A tyrosine sits on a strand of our target, an ABM domain-containing protein from the Bacteroidota/Chlorobiota group, near helices rich in glutamate. An 84-residue minibinder is designed to cover this site. Every structure and binding outcome here is a computer prediction, not a measurement.

The target: MRKFLFEITYSINPKMRDEYLGVINQMKEIINAREGIQYSVFESDKSKNNFTEIFLCDSEEVYDKLEEEEHERLNPLNERIVMEFAIQKKTFYTTKHEV

The starting binder: GSIEVIRLSNPDHDIEIYPTKDYYPVAITDRDGNTMVVVIDEANAEAELSAVLADNGIDEADLEYERVTVELKRDLGVYPRRRR

Computed backbone of the complex, before any changes:
Amino acid sequence: MRKFLFEITYSINPKMRDEYLGVINQMKEIINAREGIQYSVFESDKSKNNFTEIFLCDSEEVYDKLEEEEHERLNPLNERIVMEFAIQKKTFYTTKHEV
Amino acid sequence: GSIEVIRLSNPDHDIEIYPTKDYYPVAITDRDGNTMVVVIDEANAEAELSAVLADNGIDEADLEYERVTVELKRDLGVYPRRRR
């Protein structure tokens, strides 16, 4: 199976940085407890408060199972990220497969 | 569960609008498969959609409109899944 990479990029309101990082810590706890996935969040060197969430999964099926099985715990956190923290409620999504 | 999605398209972009109770996620996908999502307010959706399209250089007159029923296993939330 090819590894699957899912990336989500956005900028957040600087005034909400601490609260955002708290939500990210909750996301890490939930996602990294699962087998076959590494979840990390990186801040842009060029743009302060611009972050990329990275889901590196052993396969796309692993990602699909995460979404299915953890939706109830993750969805409220994702809603806070987009609705409370993300500037203009704008997010960017990219998927890639290993070659 | 199934929901009704509004699709708009031209040669350069595919746009999907996911109507919910209080807000509309608008997903714009380019030819490279990169997707931007902007959540717009239902109460001012027409004006906000027009602004999003203009910000991305998308001419509304060039868009073909389609309404599509999509099967979902759970609530969509603010992060629309990419189609496979």

The binder's fourth strand pairs with target residues Lys89 to Tyr93, the tyrosine we began with, while its C-terminal loop lies against the helices. We compare each candidate with the reference, the best design so far, beginning with the starting binder. Mutations always refer to the binder.

Does a candidate with p.Tyr23Ile and p.Val39Trp bind at least as well as the reference? No, it is predicted to fall far short. In the reference, loop residue Tyr23 hydrogen-bonds to target Glu79 and rests on Met83, while strand residue Val39 lies against target Met83 and Lys89. The candidate yields no reliable complex. A lost hydroxyl or an oversized ring could be responsible.

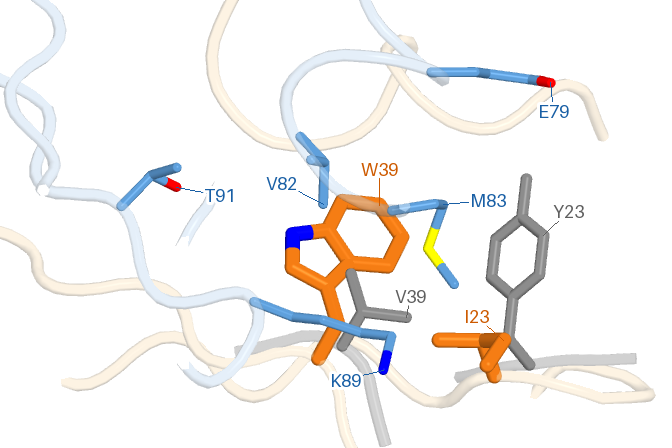
Mutations p.Val39Trp and p.Tyr23Ile near target Glu79, Met83 and Lys89, with old side chains gray, new ones orange and target residues blue. The close-ups each come from a single predicted structure, whose polar contacts are dashed; some don't hold up in repeat predictions, and the text doesn't count them.

Do p.Glu42Arg and p.Tyr79Arg raise, lower or preserve binding? They are predicted to preserve it. Loop position 42 makes no lasting contact either way. Binder Tyr79 leans on target Tyr93; arginine keeps that contact, reaches Ile8, hydrogen-bonds to Asn78 and forms a salt bridge with Glu53. Binder Arg84, however, loses its bridge to target Glu60. Extra contacts need not mean a better design.

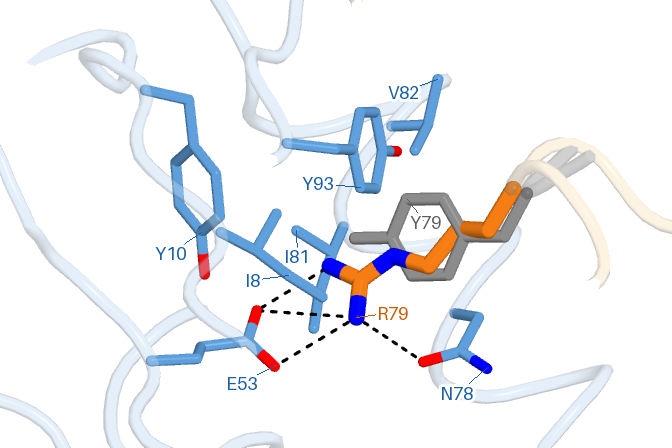
Mutation p.Tyr79Arg among target Ile8, Glu53, Asn78 and Tyr93.

With p.Arg74Tyr and p.Arg81Pro, is the binder better, worse or equivalent? About equivalent, by prediction. In the C-terminal loop, Tyr74 replaces a salt bridge to target Glu67 with a hydrogen bond and lies along Glu67, Glu68 and His71. Pro81 gives up arginine's faint contacts with that helix. The backbone hydrogen bond from binder Asp75 moves from target His71 to Asn75.

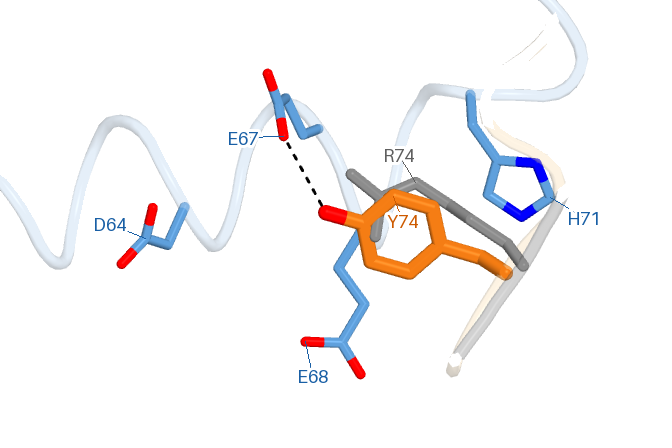
Mutation p.Arg74Tyr beside target Glu67, Glu68 and His71.

How do p.Thr35Val and p.Arg74Tyr alter the interaction? The predicted interaction is enhanced, and this candidate becomes the reference. Tyr74 again spreads along the target helix. Strand residue Val35 keeps threonine's backbone hydrogen bond to target Tyr93, and offers a methyl group in place of a hydroxyl, which may suit the neighbouring ring. Neither mutation is tested alone, so they share the credit.

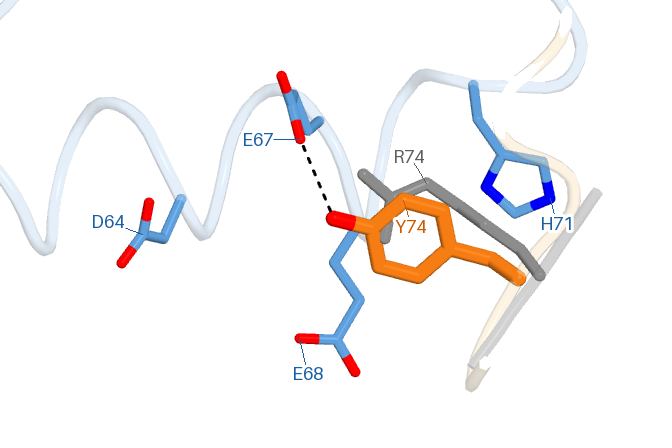
Mutation p.Arg74Tyr with target Asp64, Glu67, Glu68 and His71.

Do p.Val35Leu and p.Pro80Leu leave the target more firmly bound? No, less firmly, according to the model. Leu35 keeps the strand pairing and adds contact with target Tyr93, while loop position 80 goes from brushing target Glu67 to brushing Tyr93. Binder Tyr74 and Asp75 lose their hydrogen bonds to the helices. Perhaps proline helps shape the loop, or the strand prefers a beta-branched residue.

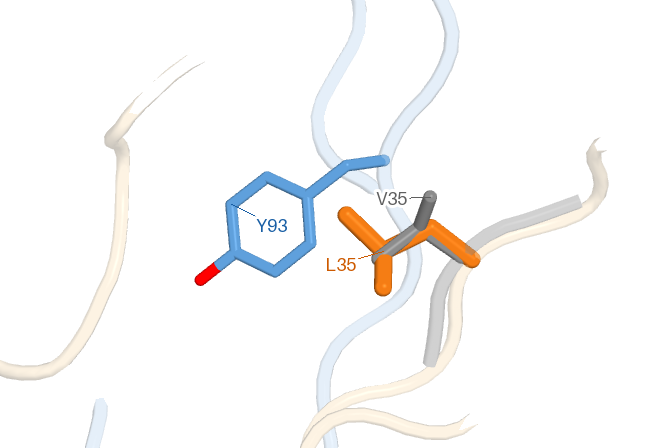
Mutation p.Val35Leu beside target Tyr93.

Do p.Leu76Gln and p.Val78Glu hurt or help? They hurt predicted binding badly. Loop residue Leu76 only grazes target Asn75, but Val78 nestles against target Asn78, Glu79 and Val82. In the candidate the binder shifts, Gln76 has no lasting contact and Glu78 lies on target His71. A carboxylate probably fits poorly between a hydrophobic valine and another acid.

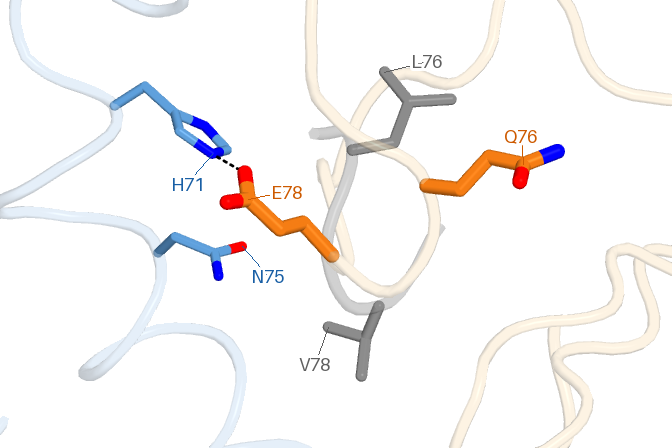
Mutations p.Val78Glu and p.Leu76Gln near target His71 and Asn75, with the old binder laid onto the new pose.

Can p.Tyr79Arg with p.Arg83Lys match the reference? No, the prediction falls well short. Binder Tyr79 now only skims target Tyr93, whereas arginine reaches Ile8, Glu53 and Asn78 as well. Tail position 83 has no lasting contact either way. Meanwhile, binder Tyr74 and Asp75 lose their hydrogen bonds and Val78 leaves target Glu79, so the new contacts may come at the loop's expense.

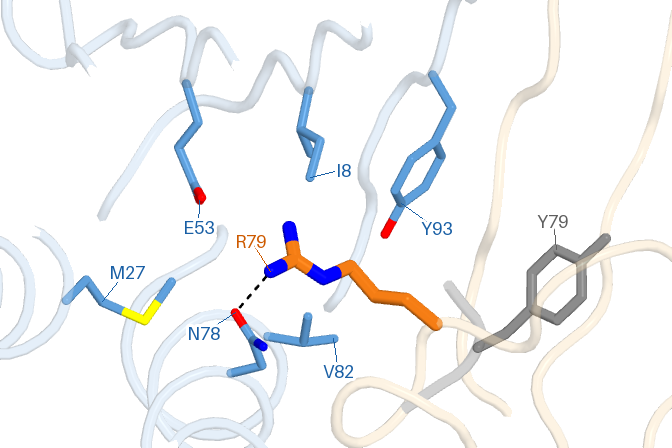
Mutation p.Tyr79Arg with target Ile8, Glu53, Asn78 and Tyr93.

Is binding raised, lowered or preserved by p.Ala61Gly and p.Arg83Lys? It is expected to be preserved. Neither loop position holds the target, before or after. Binder Tyr74 loses its hydrogen bond to target Glu67 here too, so that loss alone is unlikely to explain the previous drop. Nor is Lys83 by itself a likely cause.

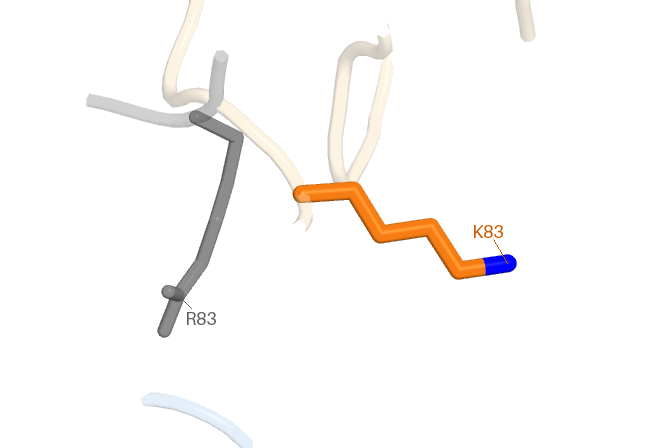
Mutation p.Arg83Lys, with the old binder laid onto the new pose and no target residue close enough to draw.

Do p.Tyr79Arg and p.Arg81Pro make a better, worse or equivalent binder? The model finds it roughly equivalent. Arg79 again extends past target Tyr93 to Ile8, Glu53 and Asn78. In this reference, binder Arg81 bridges to target Glu60 and Asp64 and rests on Tyr63. Proline abandons all that, while binder Arg82 settles onto target Phe6 and Tyr63. Gains and losses may cancel.

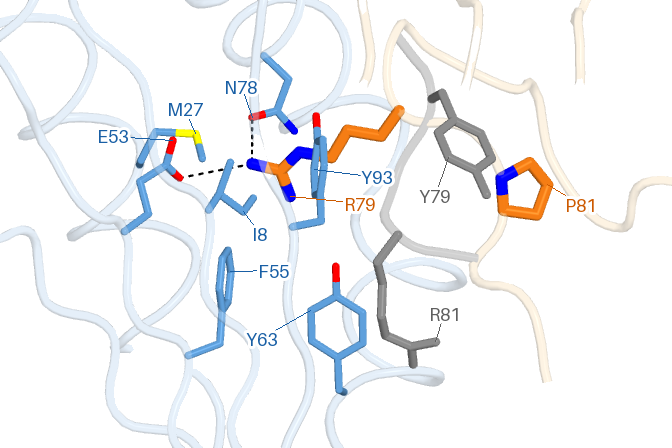
Mutations p.Tyr79Arg and p.Arg81Pro near target Ile8, Glu53, Tyr63 and Tyr93.

What do p.Arg81Pro and p.Arg83Lys do to the interaction? They leave it essentially unaltered in the prediction. The salt bridges from binder Arg81 vanish again, Lys83 stays free, and binder Arg82 moves onto target Tyr63. Even without Arg79 there is no clear cost, which suggests that these bridges are dispensable or that a neighbour compensates.

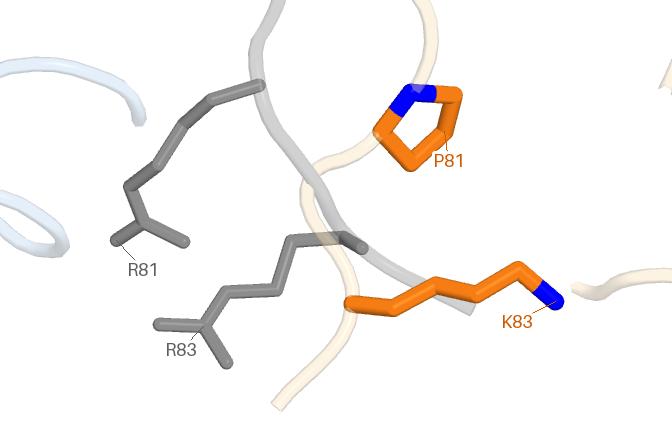
Mutations p.Arg81Pro and p.Arg83Lys, with the old binder laid onto the new pose and no target residue close enough to draw.

Is the target held more firmly with p.Met36Ile and p.Arg83Pro? No, far less firmly, the model predicts. Strand residue Met36 lies across target Lys90 and Phe92, while binder Arg83 has no lasting partner. The candidate cannot be placed reliably on the target. Shorter, branched isoleucine may fail to replace flexible methionine, though an effect of proline on the tail cannot be excluded.

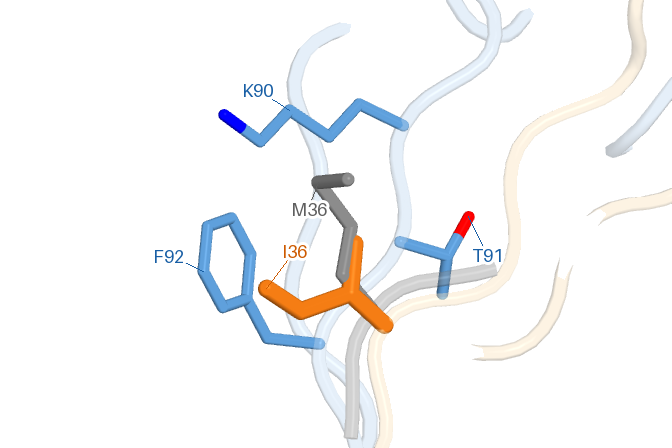
Mutation p.Met36Ile beside target Lys90, Thr91 and Phe92.

Do p.Asp75Glu and p.Arg82Lys help or hurt? They are predicted to hurt. Both keep their charge, yet Glu75 loses the backbone hydrogen bond to target Asn75, and Lys82 loses arginine's slight contact with Glu60. Binder Val78 also leaves target Asn78. Aspartate's shorter side chain may support the local shape of the loop.

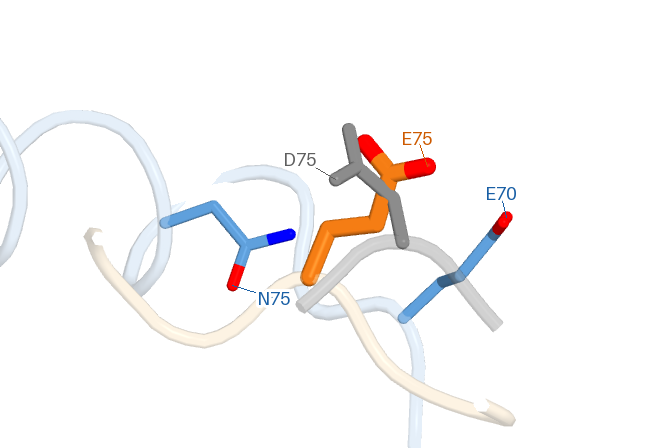
Mutation p.Asp75Glu near target Glu70 and Asn75.

Does a candidate with p.Val37Asp and p.Asp41Glu hold its own? No, its predicted binding falls short. Strand residue Asp37 keeps valine's backbone bond to target Thr91 and contact with Tyr93, and loop residue Glu41 keeps the salt bridge to target Lys89. Binder Val38, though, loses target Lys90, and Val78 loses Asn78. Aspartate is a poor strand former and costly to bury, making it the likelier cause.

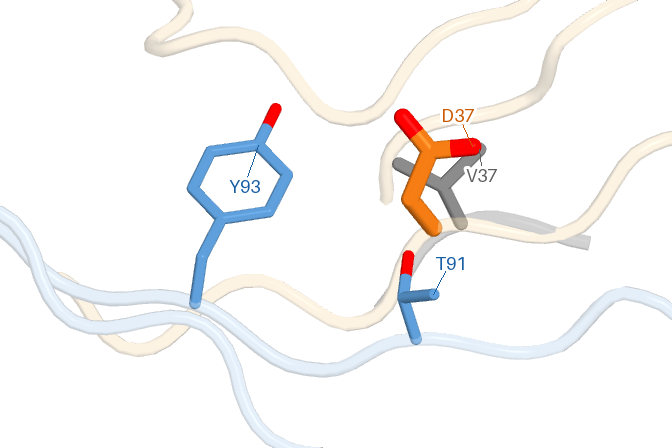
Mutation p.Val37Asp beside target Thr91 and Tyr93.

Do p.Gly1Met and p.Tyr79Arg raise binding, lower it or preserve it? They raise predicted binding, and this candidate becomes the reference. Position 1, on the first strand, has no lasting target contact. Where tyrosine skimmed target Tyr93, Arg79 lies against it and Ile8, hydrogen-bonds to Tyr63 and Asn78, and bridges to Glu67 rather than the Glu53 seen earlier. Binder Arg82 also gains target Tyr63. This arrangement may explain the gain, but the contacts do not show what Met1 contributes.

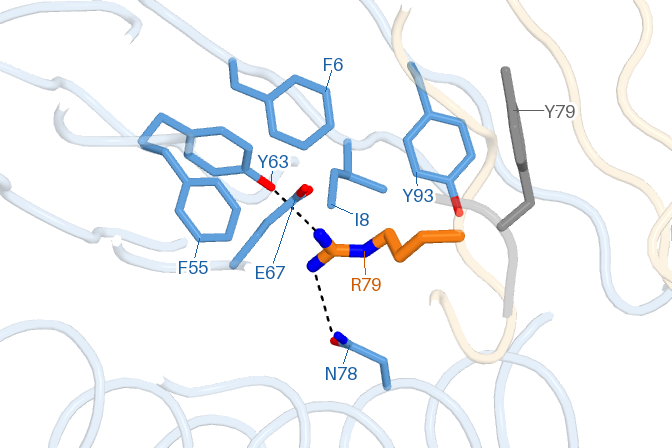
Mutation p.Tyr79Arg among target Ile8, Tyr63, Glu67, Asn78 and Tyr93.

Is a binder with p.Val39Pro and p.Lys73Pro better, worse or equivalent? Much worse, by prediction. Pro39 still touches target Val82, Met83 and Lys89, but valine's backbone hydrogen bond to Lys89 is gone; proline has no amide hydrogen to donate. Loop position 73 only grazes target Glu68 either way. Binder Arg79 also switches from target Glu67 to Glu53, leaving Tyr63 and Tyr93.

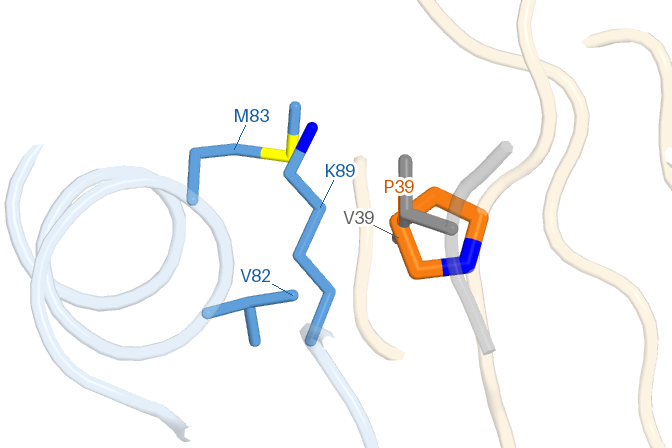
Mutation p.Val39Pro against target Val82, Met83 and Lys89.

How is the interaction changed by p.Leu76Phe and p.Arg79Gln? It is greatly diminished in the model. Phe76, like leucine, only brushes target Asn75. Gln79 keeps target Asn78 and Tyr93 but loses Ile8, the hydrogen bond to Tyr63 and the bridge to Glu67. Glutamine probably lacks the necessary reach and charge, although the bulkier Phe76 may share the blame.

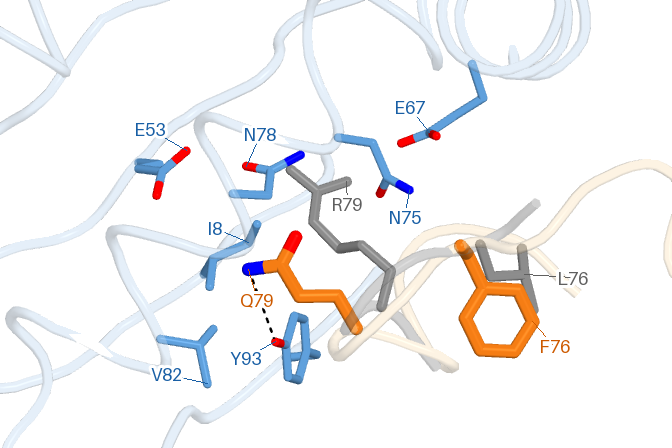
Mutations p.Arg79Gln and p.Leu76Phe near target Ile8, Glu67, Asn75, Asn78 and Tyr93.

Do p.Val39Pro and p.Arg81Pro give a firmer hold on the target? No, the predicted hold is much weaker. Binder position 81 has no lasting contact here, before or after, and has tolerated proline in earlier candidates. Pro39 again keeps its packing but loses the backbone bond to target Lys89, pointing to broken strand pairing as the likely cause.

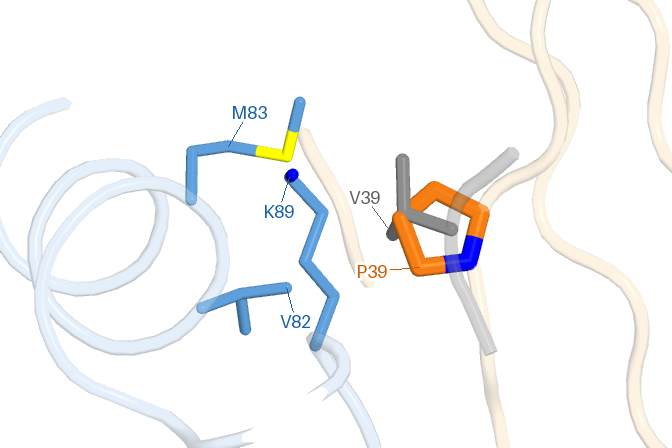
Mutation p.Val39Pro with target Val82, Met83 and Lys89.

The best design therefore carries p.Gly1Met, p.Thr35Val, p.Arg74Tyr and p.Tyr79Arg. It is predicted to bind far better than the starting binder, with a confidently modelled interface.

Its sequence: MSIEVIRLSNPDHDIEIYPTKDYYPVAITDRDGNVMVVVIDEANAEAELSAVLADNGIDEADLEYERVTVELKYDLGVRPRRRR

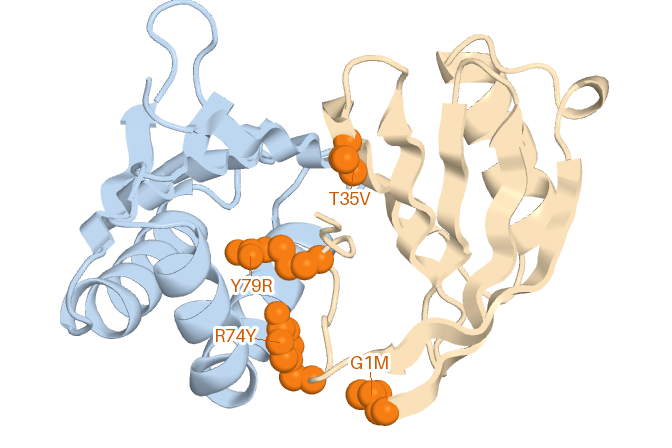
The final complex, with the target pale blue, the binder pale orange and side chains that differ from the start as orange spheres.

So what does this target want? The predictions favor an unbroken binder strand, with valines at 35, 37 and 39 pairing with target Tyr93, Thr91 and Lys89, Met36 across target Lys90 and Phe92, and Tyr23 against target Glu79 and Met83. In the binder's C-terminal loop, they favor an aromatic hydrogen-bond donor at 74 along target Glu67 and His71, aspartate at 75, and a small hydrophobic residue at 78 beside target Val82. Position 79 suits a long, positive side chain reaching target Ile8, Tyr63, Glu67 and Asn78, though arginine's benefit depends on its context. Binder Arg82 meets the acidic patch at target Glu60 and Asp64, while position 81 tolerates change.

The predictions argue most clearly against proline at binder position 39. With less certainty, because the mutations come in pairs, they also discourage a bulky ring there, isoleucine at 36, acids at 37 or 78, and a shorter, neutral side chain at 79.